Binder design against a Bacteroidota GNAT acetyltransferase domain protein

The target is an acetyltransferase (GNAT) domain-containing protein from Bacteroidota.

Target sequence: MDLSDFTFSSMNEDDDLSDFDCDDEEMNEFFKEDSKKFQSEKITNTYLFKEGNRIVAFFSISNDCLNDLGYENNIWNKLHRKIKLPNEKRIRQYPAVKITRLGIDKEYQGKGLSHQLLDFIKGWTFIQHKPACRLLILDAYNHPKQTEMYQKNDFTFLLNSDENDKHRFMYFDLMRLE

Starting minibinder sequence: MSFSSSSSSSQYLRVILRFLVAAAISGDKKRARDILKKQNLDKSDYEELKRLAEEAKERHGGKVSLKVVLEVIKAFLS

Structure prediction before any mutation:
Amino acid sequence: MDLSDFTFSSMNEDDDLSDFDCDDEEMNEFFKEDSKKFQSEKITNTYLFKEGNRIVAFFSISNDCLNDLGYENNIWNKLHRKIKLPNEKRIRQYPAVKITRLGIDKEYQGKGLSHQLLDFIKGWTFIQHKPACRLLILDAYNHPKQTEMYQKNDFTFLLNSDENDKHRFMYFDLMRLE
Amino acid sequence: MSFSSSSSSSQYLRVILRFLVAAAISGDKKRARDILKKQNLDKSDYEELKRLAEEAKERHGGKVSLKVVLEVIKAFLS
């Protein structure tokens, strides 16, 4: 199954979202009841992959940043060394795109689409020339299924301290695509 | 029947480019070729797609992924 077999578009106000079911109650609620309002209020943008009128998958993104507020210096310095900026200039803030939600309809799960979707988002963001974006970031639901999927797609945990939290922060450095 | 306008083709080709870059990120050159084979593109479409990929490479880098994309596109041009 290939993601390019589906029609890609921005979500429109008149799209019918009612039949989507990714087998996750919170994700279904966001998509069906909140996503259009968040888009009209400029909080997130949501994008769809369709087969005819059926919504196969969606992702939602927002502009964000990763800054050094609330982190110990050793954590921020470790991140800074991994990013390897030229001229040894210390950066206290990296521009980012946050993947706020990502869902695949249950009839299309287990078919390799999640990897293809993450590669699509990486390529989309990397080729984007405005505004600047260094990182993809997300708060992964803290279950092995989700965290292992993101790790296989080269997302990295920033912290050890969130190991037992409901969500864990992860990032991908877009310059790895260079 | 004639082809559609260049503005419609340009948006469509930009979406195709996004899928090609995604395939190149995964290292799947065969998938990139298969994506192109499924499209009903003529020579002018391939030339425009090449131009878009070259512009993206010049502006943004992507030396590995966009190099692969360009190799795949060029193989469809004679």

All structures and binding outcomes here are computed predictions, and none has been measured.

The first candidate carries R18->Y in the binder's first helix, where the arginine lies against target F120 and W124. The sequence containing R18->Y is predicted to bind much more tightly. The tyrosine keeps both aromatic neighbors and also reaches target I127 and Q128, while binder H60 picks up target F126. An uncharged ring probably suits this largely hydrophobic patch better than a charged side chain does. This candidate becomes the parent, the design on which further replacements are made.

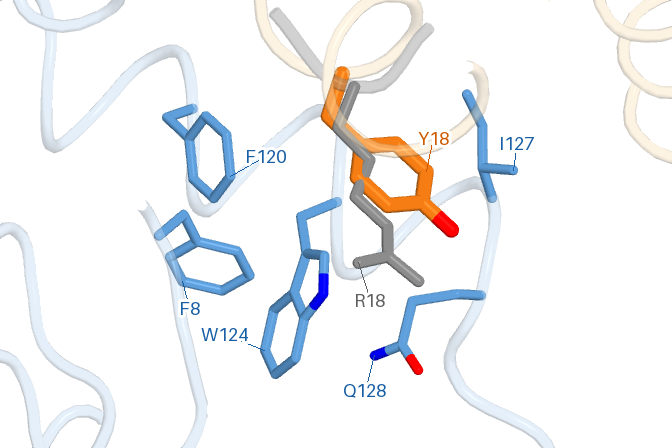
R18->Y near target F120, W124, I127 and Q128, with the old side chain in gray, the new one in orange and target residues in blue. In every panel, a dashed line is a polar contact in that particular model; a bond that most other predictions lack is treated as absent in the text.

A56->L alters the binder's third helix, at an alanine that rests on target I127. Relative to the parent, A56->L probably binds worse in the model. Leucine touches the same isoleucine and finds no new partner, which suggests that the extra bulk crowds a spot already filled by a methyl group. The parent keeps A56.

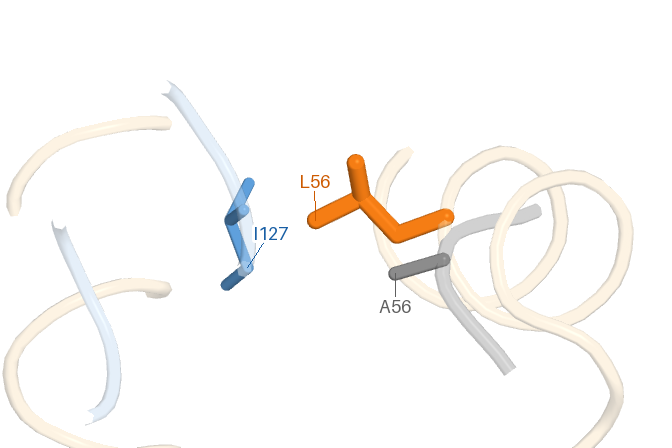
A56->L beside target I127.

F19->H replaces a first-helix phenylalanine that contacts target L3, S4, F49 and F120. The predicted effect of F19->H is that binding gets stronger. Histidine stays against L3, S4 and F120 but no longer reaches F49. A smaller, more polar ring may sit more comfortably beside the target's serine, though the contacts alone do not explain the gain. The parent now carries Y18 and H19.

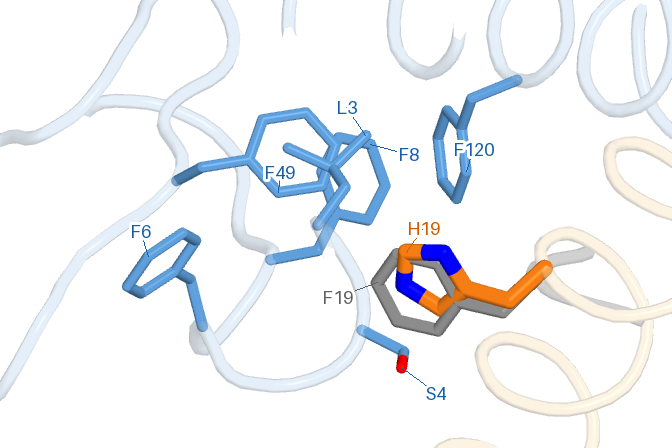
F19->H among target L3, S4, F49 and F120.

In the binder's second helix, I35->Q replaces an isoleucine that leans on target S4. The sequence containing I35->Q is predicted to bind more loosely. Glutamine still touches S4 and adds a hydrogen bond to target D2, and binder V21 meets target I127. The new bond may not repay the loss of a compact nonpolar side chain, particularly as D2 already pairs with binder R31. I35 stays.

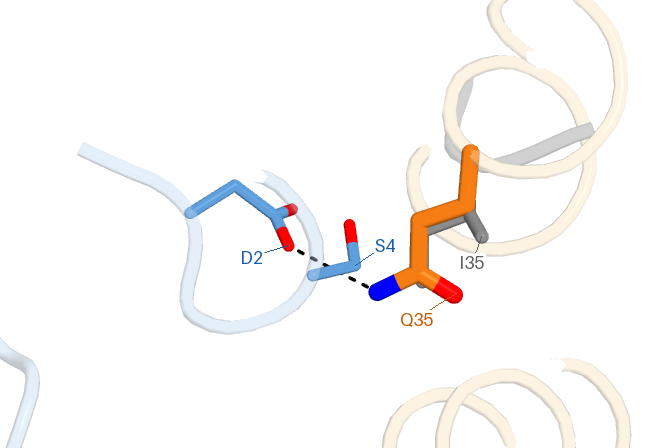
I35->Q beside target D2 and S4.

Y18->A removes the binder ring that spans target F120, W124, I127 and Q128. Relative to the parent, Y18->A is expected to bind about the same. Alanine retains F120 and W124, while binder R14 now contacts I127 and Q128, hydrogen-bonding to the latter. Binder H60 loses its hold on I127. R14 may be compensating for the missing ring, so tyrosine is apparently not the only way to cover this patch. The parent retains Y18.

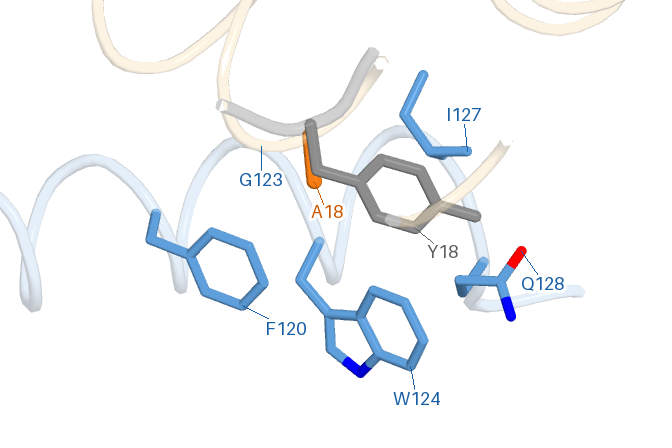
Y18->A with target F120, W124, I127 and Q128.

S4->Y changes the binder's own S4, a loop residue near its N-terminus with no persistent target contact. The modelled effect of S4->Y is that binding gets neither noticeably stronger nor weaker. The tyrosine finds no lasting partner either, presumably because this loop lies outside the interface. The serine is kept.

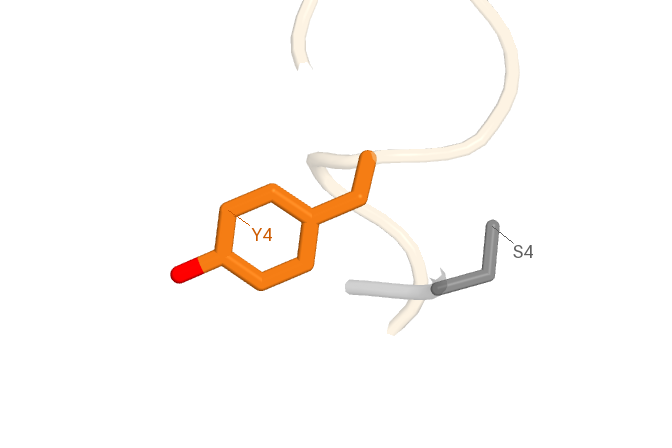
S4->Y, with the old binder laid onto the new pose and no target residue close enough to draw.

H19->R replaces the binder histidine that sits against target L3, S4 and F120. The sequence containing H19->R is predicted to bind with roughly unchanged tightness. The pose shifts, and arginine forms a salt bridge with target D2 while lying against Q116 and D119. Binder Q11 hydrogen-bonds to the backbone of target F8, binder Y12 meets target S4, and binder V15 moves from target F8 to L3. Meanwhile binder A22 loses target F120 and binder I25 loses target D119. The gains and losses appear to cancel, and H19 remains.

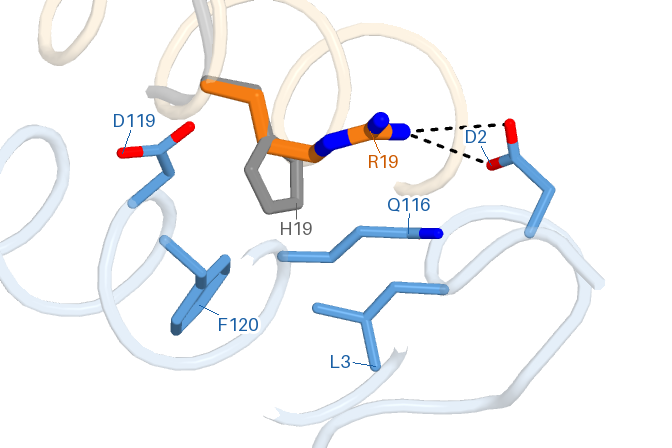
H19->R with target D2, L3, Q116, D119 and F120, the old binder laid onto the new pose.

Y18->R puts the original arginine back in place of the binder tyrosine that covers target F120, W124, I127 and Q128. Relative to the parent, Y18->R is predicted to bind far worse. The model cannot place this binder reliably, so no new contacts can be read from it. The result agrees with the first candidate, now with H19 present, and again suggests that charge is unwelcome on this patch. Y18 stays.

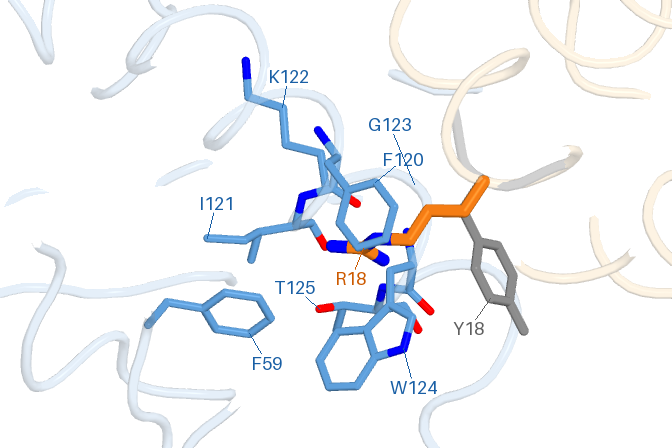
Y18->R near target F120, G123 and W124, the variant laid onto the parent's pose.

A22->R replaces a first-helix alanine tucked against target D119 and F120. The computed effect of A22->R is that binding gets much weaker. No dependable binding pose emerges. Although arginine could in principle pair with D119, the binder and target helices probably approach too closely here to admit a long side chain. The parent keeps A22.

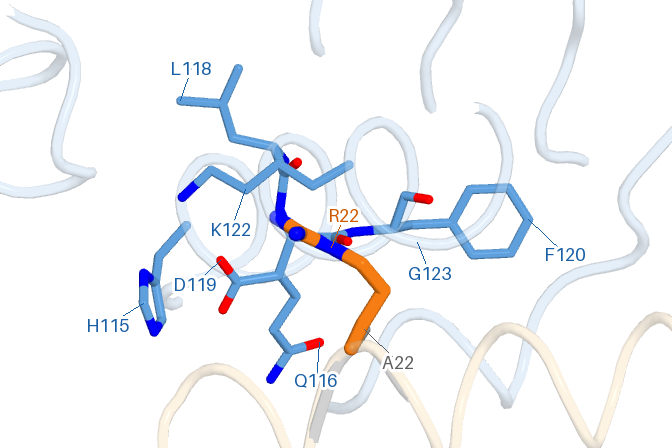
A22->R near target D119, F120 and G123, the variant laid onto the parent's pose.

V64->D introduces an acid into the binder's fourth helix, where valine only grazes target E178. The sequence containing V64->D is predicted to bind about as tightly as the parent. Aspartate just brushes target L177 and E178. It is probably too peripheral for repulsion from the glutamate to matter, and the replacement is not carried forward.

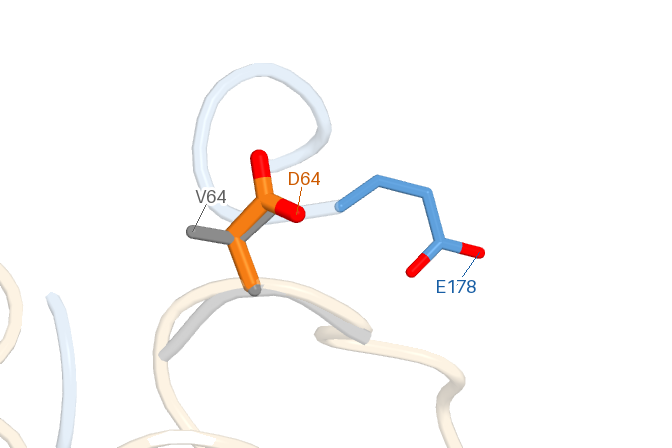
V64->D beside target E178.

S65->I changes the neighboring binder residue, a serine in glancing contact with target L177. Relative to the parent, S65->I probably binds the same in the model. Isoleucine makes a fuller contact with L177, but that leucine lies at the end of the target chain, and covering more of it seems to add little. S65 remains.

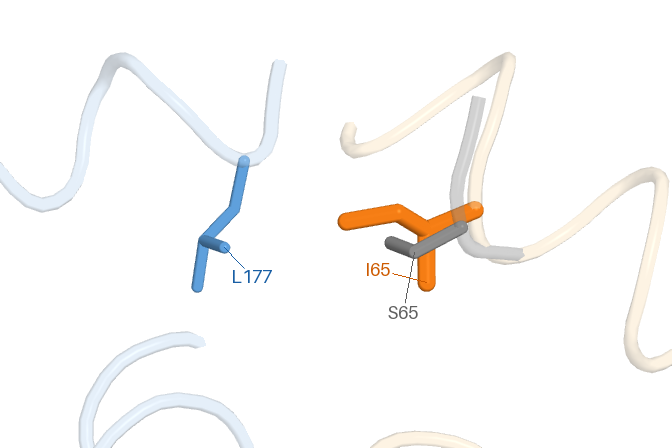
S65->I beside target L177.

K63->L replaces a fourth-helix lysine that skims target L177 and E178. The expected effect of K63->L is that binding stays about where it was. Leucine settles against target F126, I127 and L177, and binder V21 gains target I127 as binder A56 loses it. The hydrophobic contact may be partly redistributed rather than added. The parent retains K63.

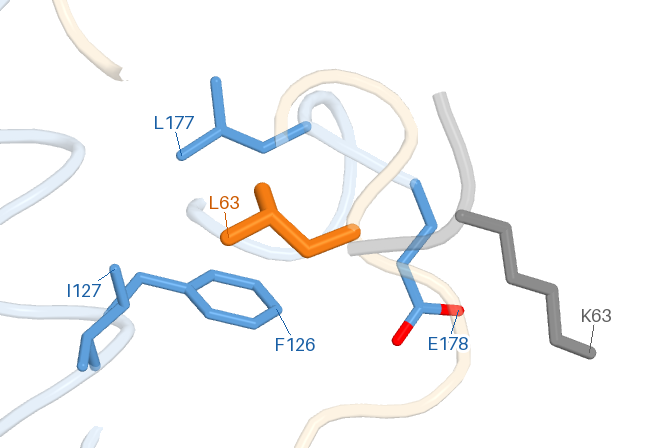
K63->L with target F126, I127, L177 and E178, the old binder laid onto the new pose.

R31->F replaces a second-helix arginine that lies against target D2 and Q116, making a salt bridge to the former and a hydrogen bond to the latter. The sequence containing R31->F is predicted to bind much more loosely. Its position on the target becomes uncertain. Phenylalanine can make neither polar interaction, which is the likely cause, although its rigid ring could also fit poorly. R31 is kept.

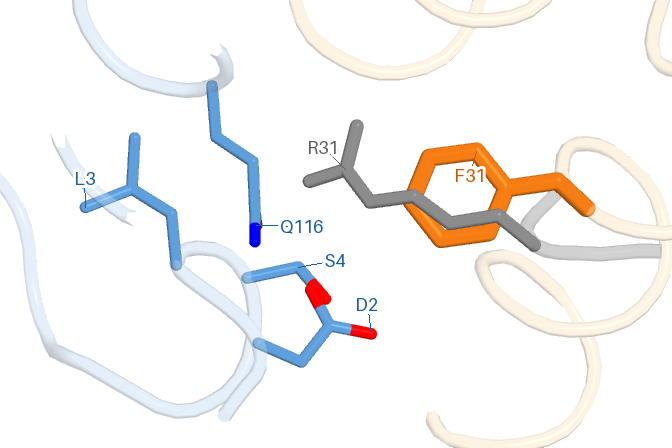
R31->F near target D2, L3, S4 and Q116.

V15->Y enlarges a first-helix valine that touches target F8. Relative to the parent, V15->Y is predicted to bind about the same. Tyrosine reaches the aromatic group of target F8, F49 and F120 and hydrogen-bonds to the backbone of target F6, but binder R31 no longer lies snugly against target D2. There is evidently room for a ring, though the change at R31 may offset its benefit. V15 stays.

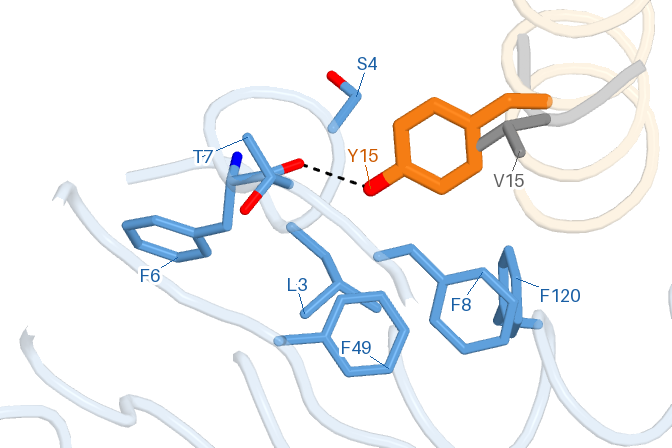
V15->Y among target F6, F8, F49 and F120.

Y18->E substitutes an acid for the binder tyrosine on target F120, W124, I127 and Q128. The predicted effect of Y18->E is that binding gets much weaker. Glutamate still lies on F120 and W124 and hydrogen-bonds to Q128, but it gives up I127, as does binder A56. Binder V21 gains target I127, and binder K63 gains target F126 and E178. With alanine tolerated and both arginine and glutamate penalized, the likeliest problem is the cost of burying a charge against the aromatic rings. The parent keeps Y18.

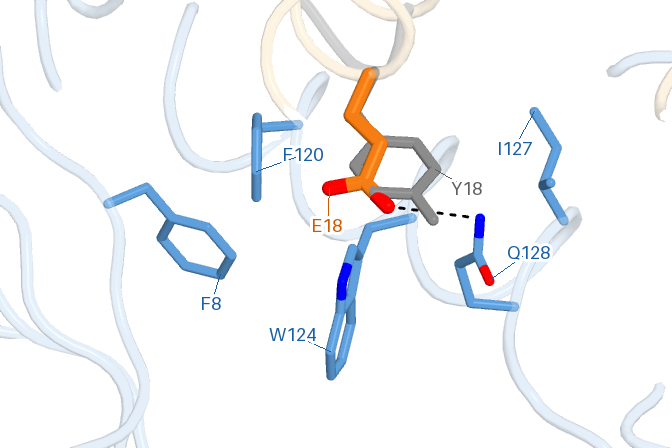
Y18->E with target F120, W124, I127 and Q128.

V64->K places a positive charge at the binder valine that brushes target E178. The sequence containing V64->K is expected to bind with essentially unchanged tightness. Lysine only grazes target L177 and E178 and forms no salt bridge. Since aspartate behaves alike, the position appears indifferent to charge. V64 remains.

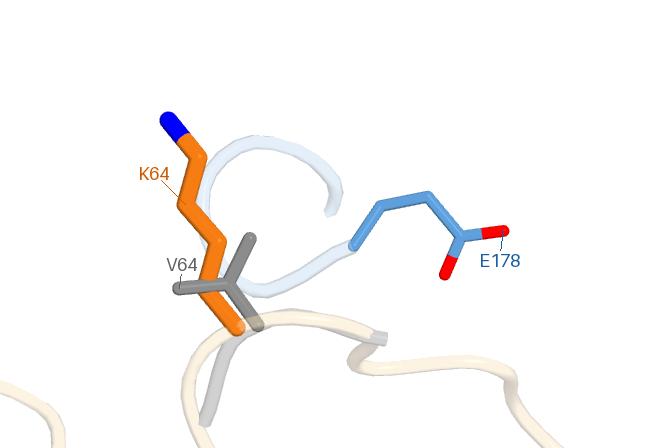
V64->K beside target E178.

R31->M exchanges the binder arginine that bonds to target D2 and Q116 for a flexible, uncharged side chain. Relative to the parent, R31->M is predicted to bind far worse. Methionine holds no lasting contact with the target. Binder K38 forms a salt bridge with target D2 and binder K63 meets target E178, but these do not make up the loss. Because flexible methionine suffers as rigid phenylalanine does, the arginine's charge and hydrogen bonding are probably what matter. R31 stays.

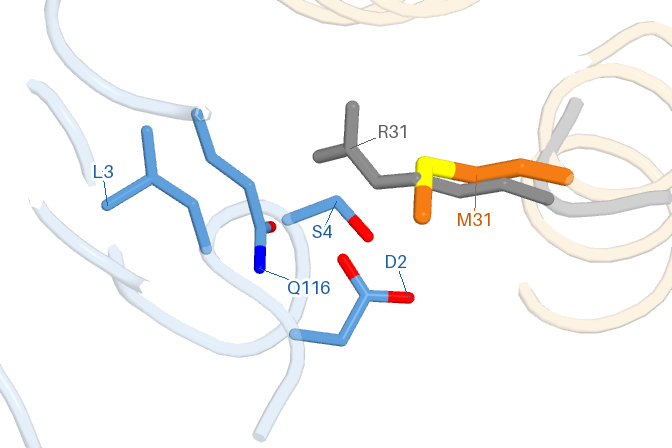
R31->M near target D2, L3, S4 and Q116.

K38->P replaces a second-helix lysine that forms a salt bridge with target D5. The modelled effect of K38->P is that binding gets much weaker. Proline does not engage the target, the pose shifts, and binder R31 loses its close fit against target D2. Binder V21 and K63 pick up target I127 and F126, respectively. Proline both removes the charge and tends to distort a helix, and this candidate cannot separate the two effects. The parent keeps K38.

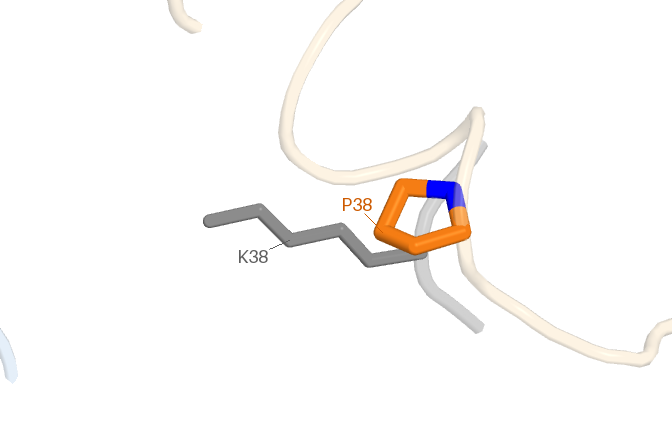
K38->P, with the old binder laid onto the new pose and no target residue close enough to draw.

The best design overall carries R18->Y + F19->H. It has a confidently modelled interface and is predicted to bind far better than the starting minibinder.

Final sequence: MSFSSSSSSSQYLRVILYHLVAAAISGDKKRARDILKKQNLDKSDYEELKRLAEEAKERHGGKVSLKVVLEVIKAFLS

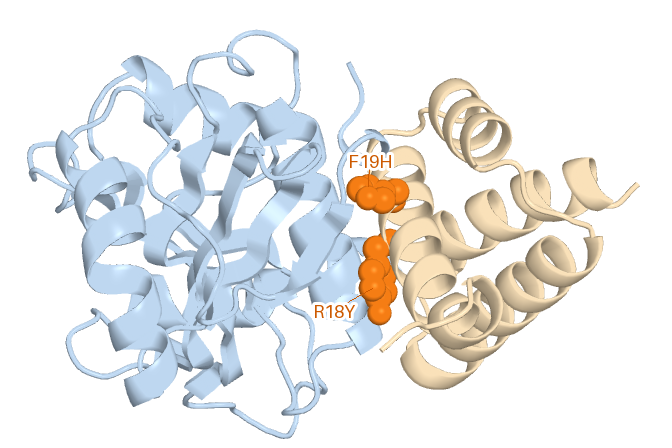
The final complex, with the target in pale blue, the binder in pale orange and the side chains that differ from the start as orange spheres.

On this target, the predictions favor uncharged side chains over the hydrophobic helix face formed by F120, W124 and I127. Binder position 18 does well with tyrosine, tolerates alanine and should avoid charge. Position 19, beside target L3, S4 and F120, prefers histidine to phenylalanine and accepts arginine in a shifted pose. Small residues are favored at binder A22, against target D119 and F120, and at binder A56, against target I127. Binder I25, H60 and G62 also contribute contacts around target K122, F126, I127, L177 and E178, but replacements for them are untested.

At the target's acidic N-terminus, the predictions favor keeping binder R31 for its bonds to D2 and Q116, and nonpolar I35 over glutamine against target S4. Binder K38 is best left paired with target D5, with proline kept out of that position. The replacements tried at binder positions 4, 15 and 63 to 65 bring no clear predicted gain, even where they add contacts.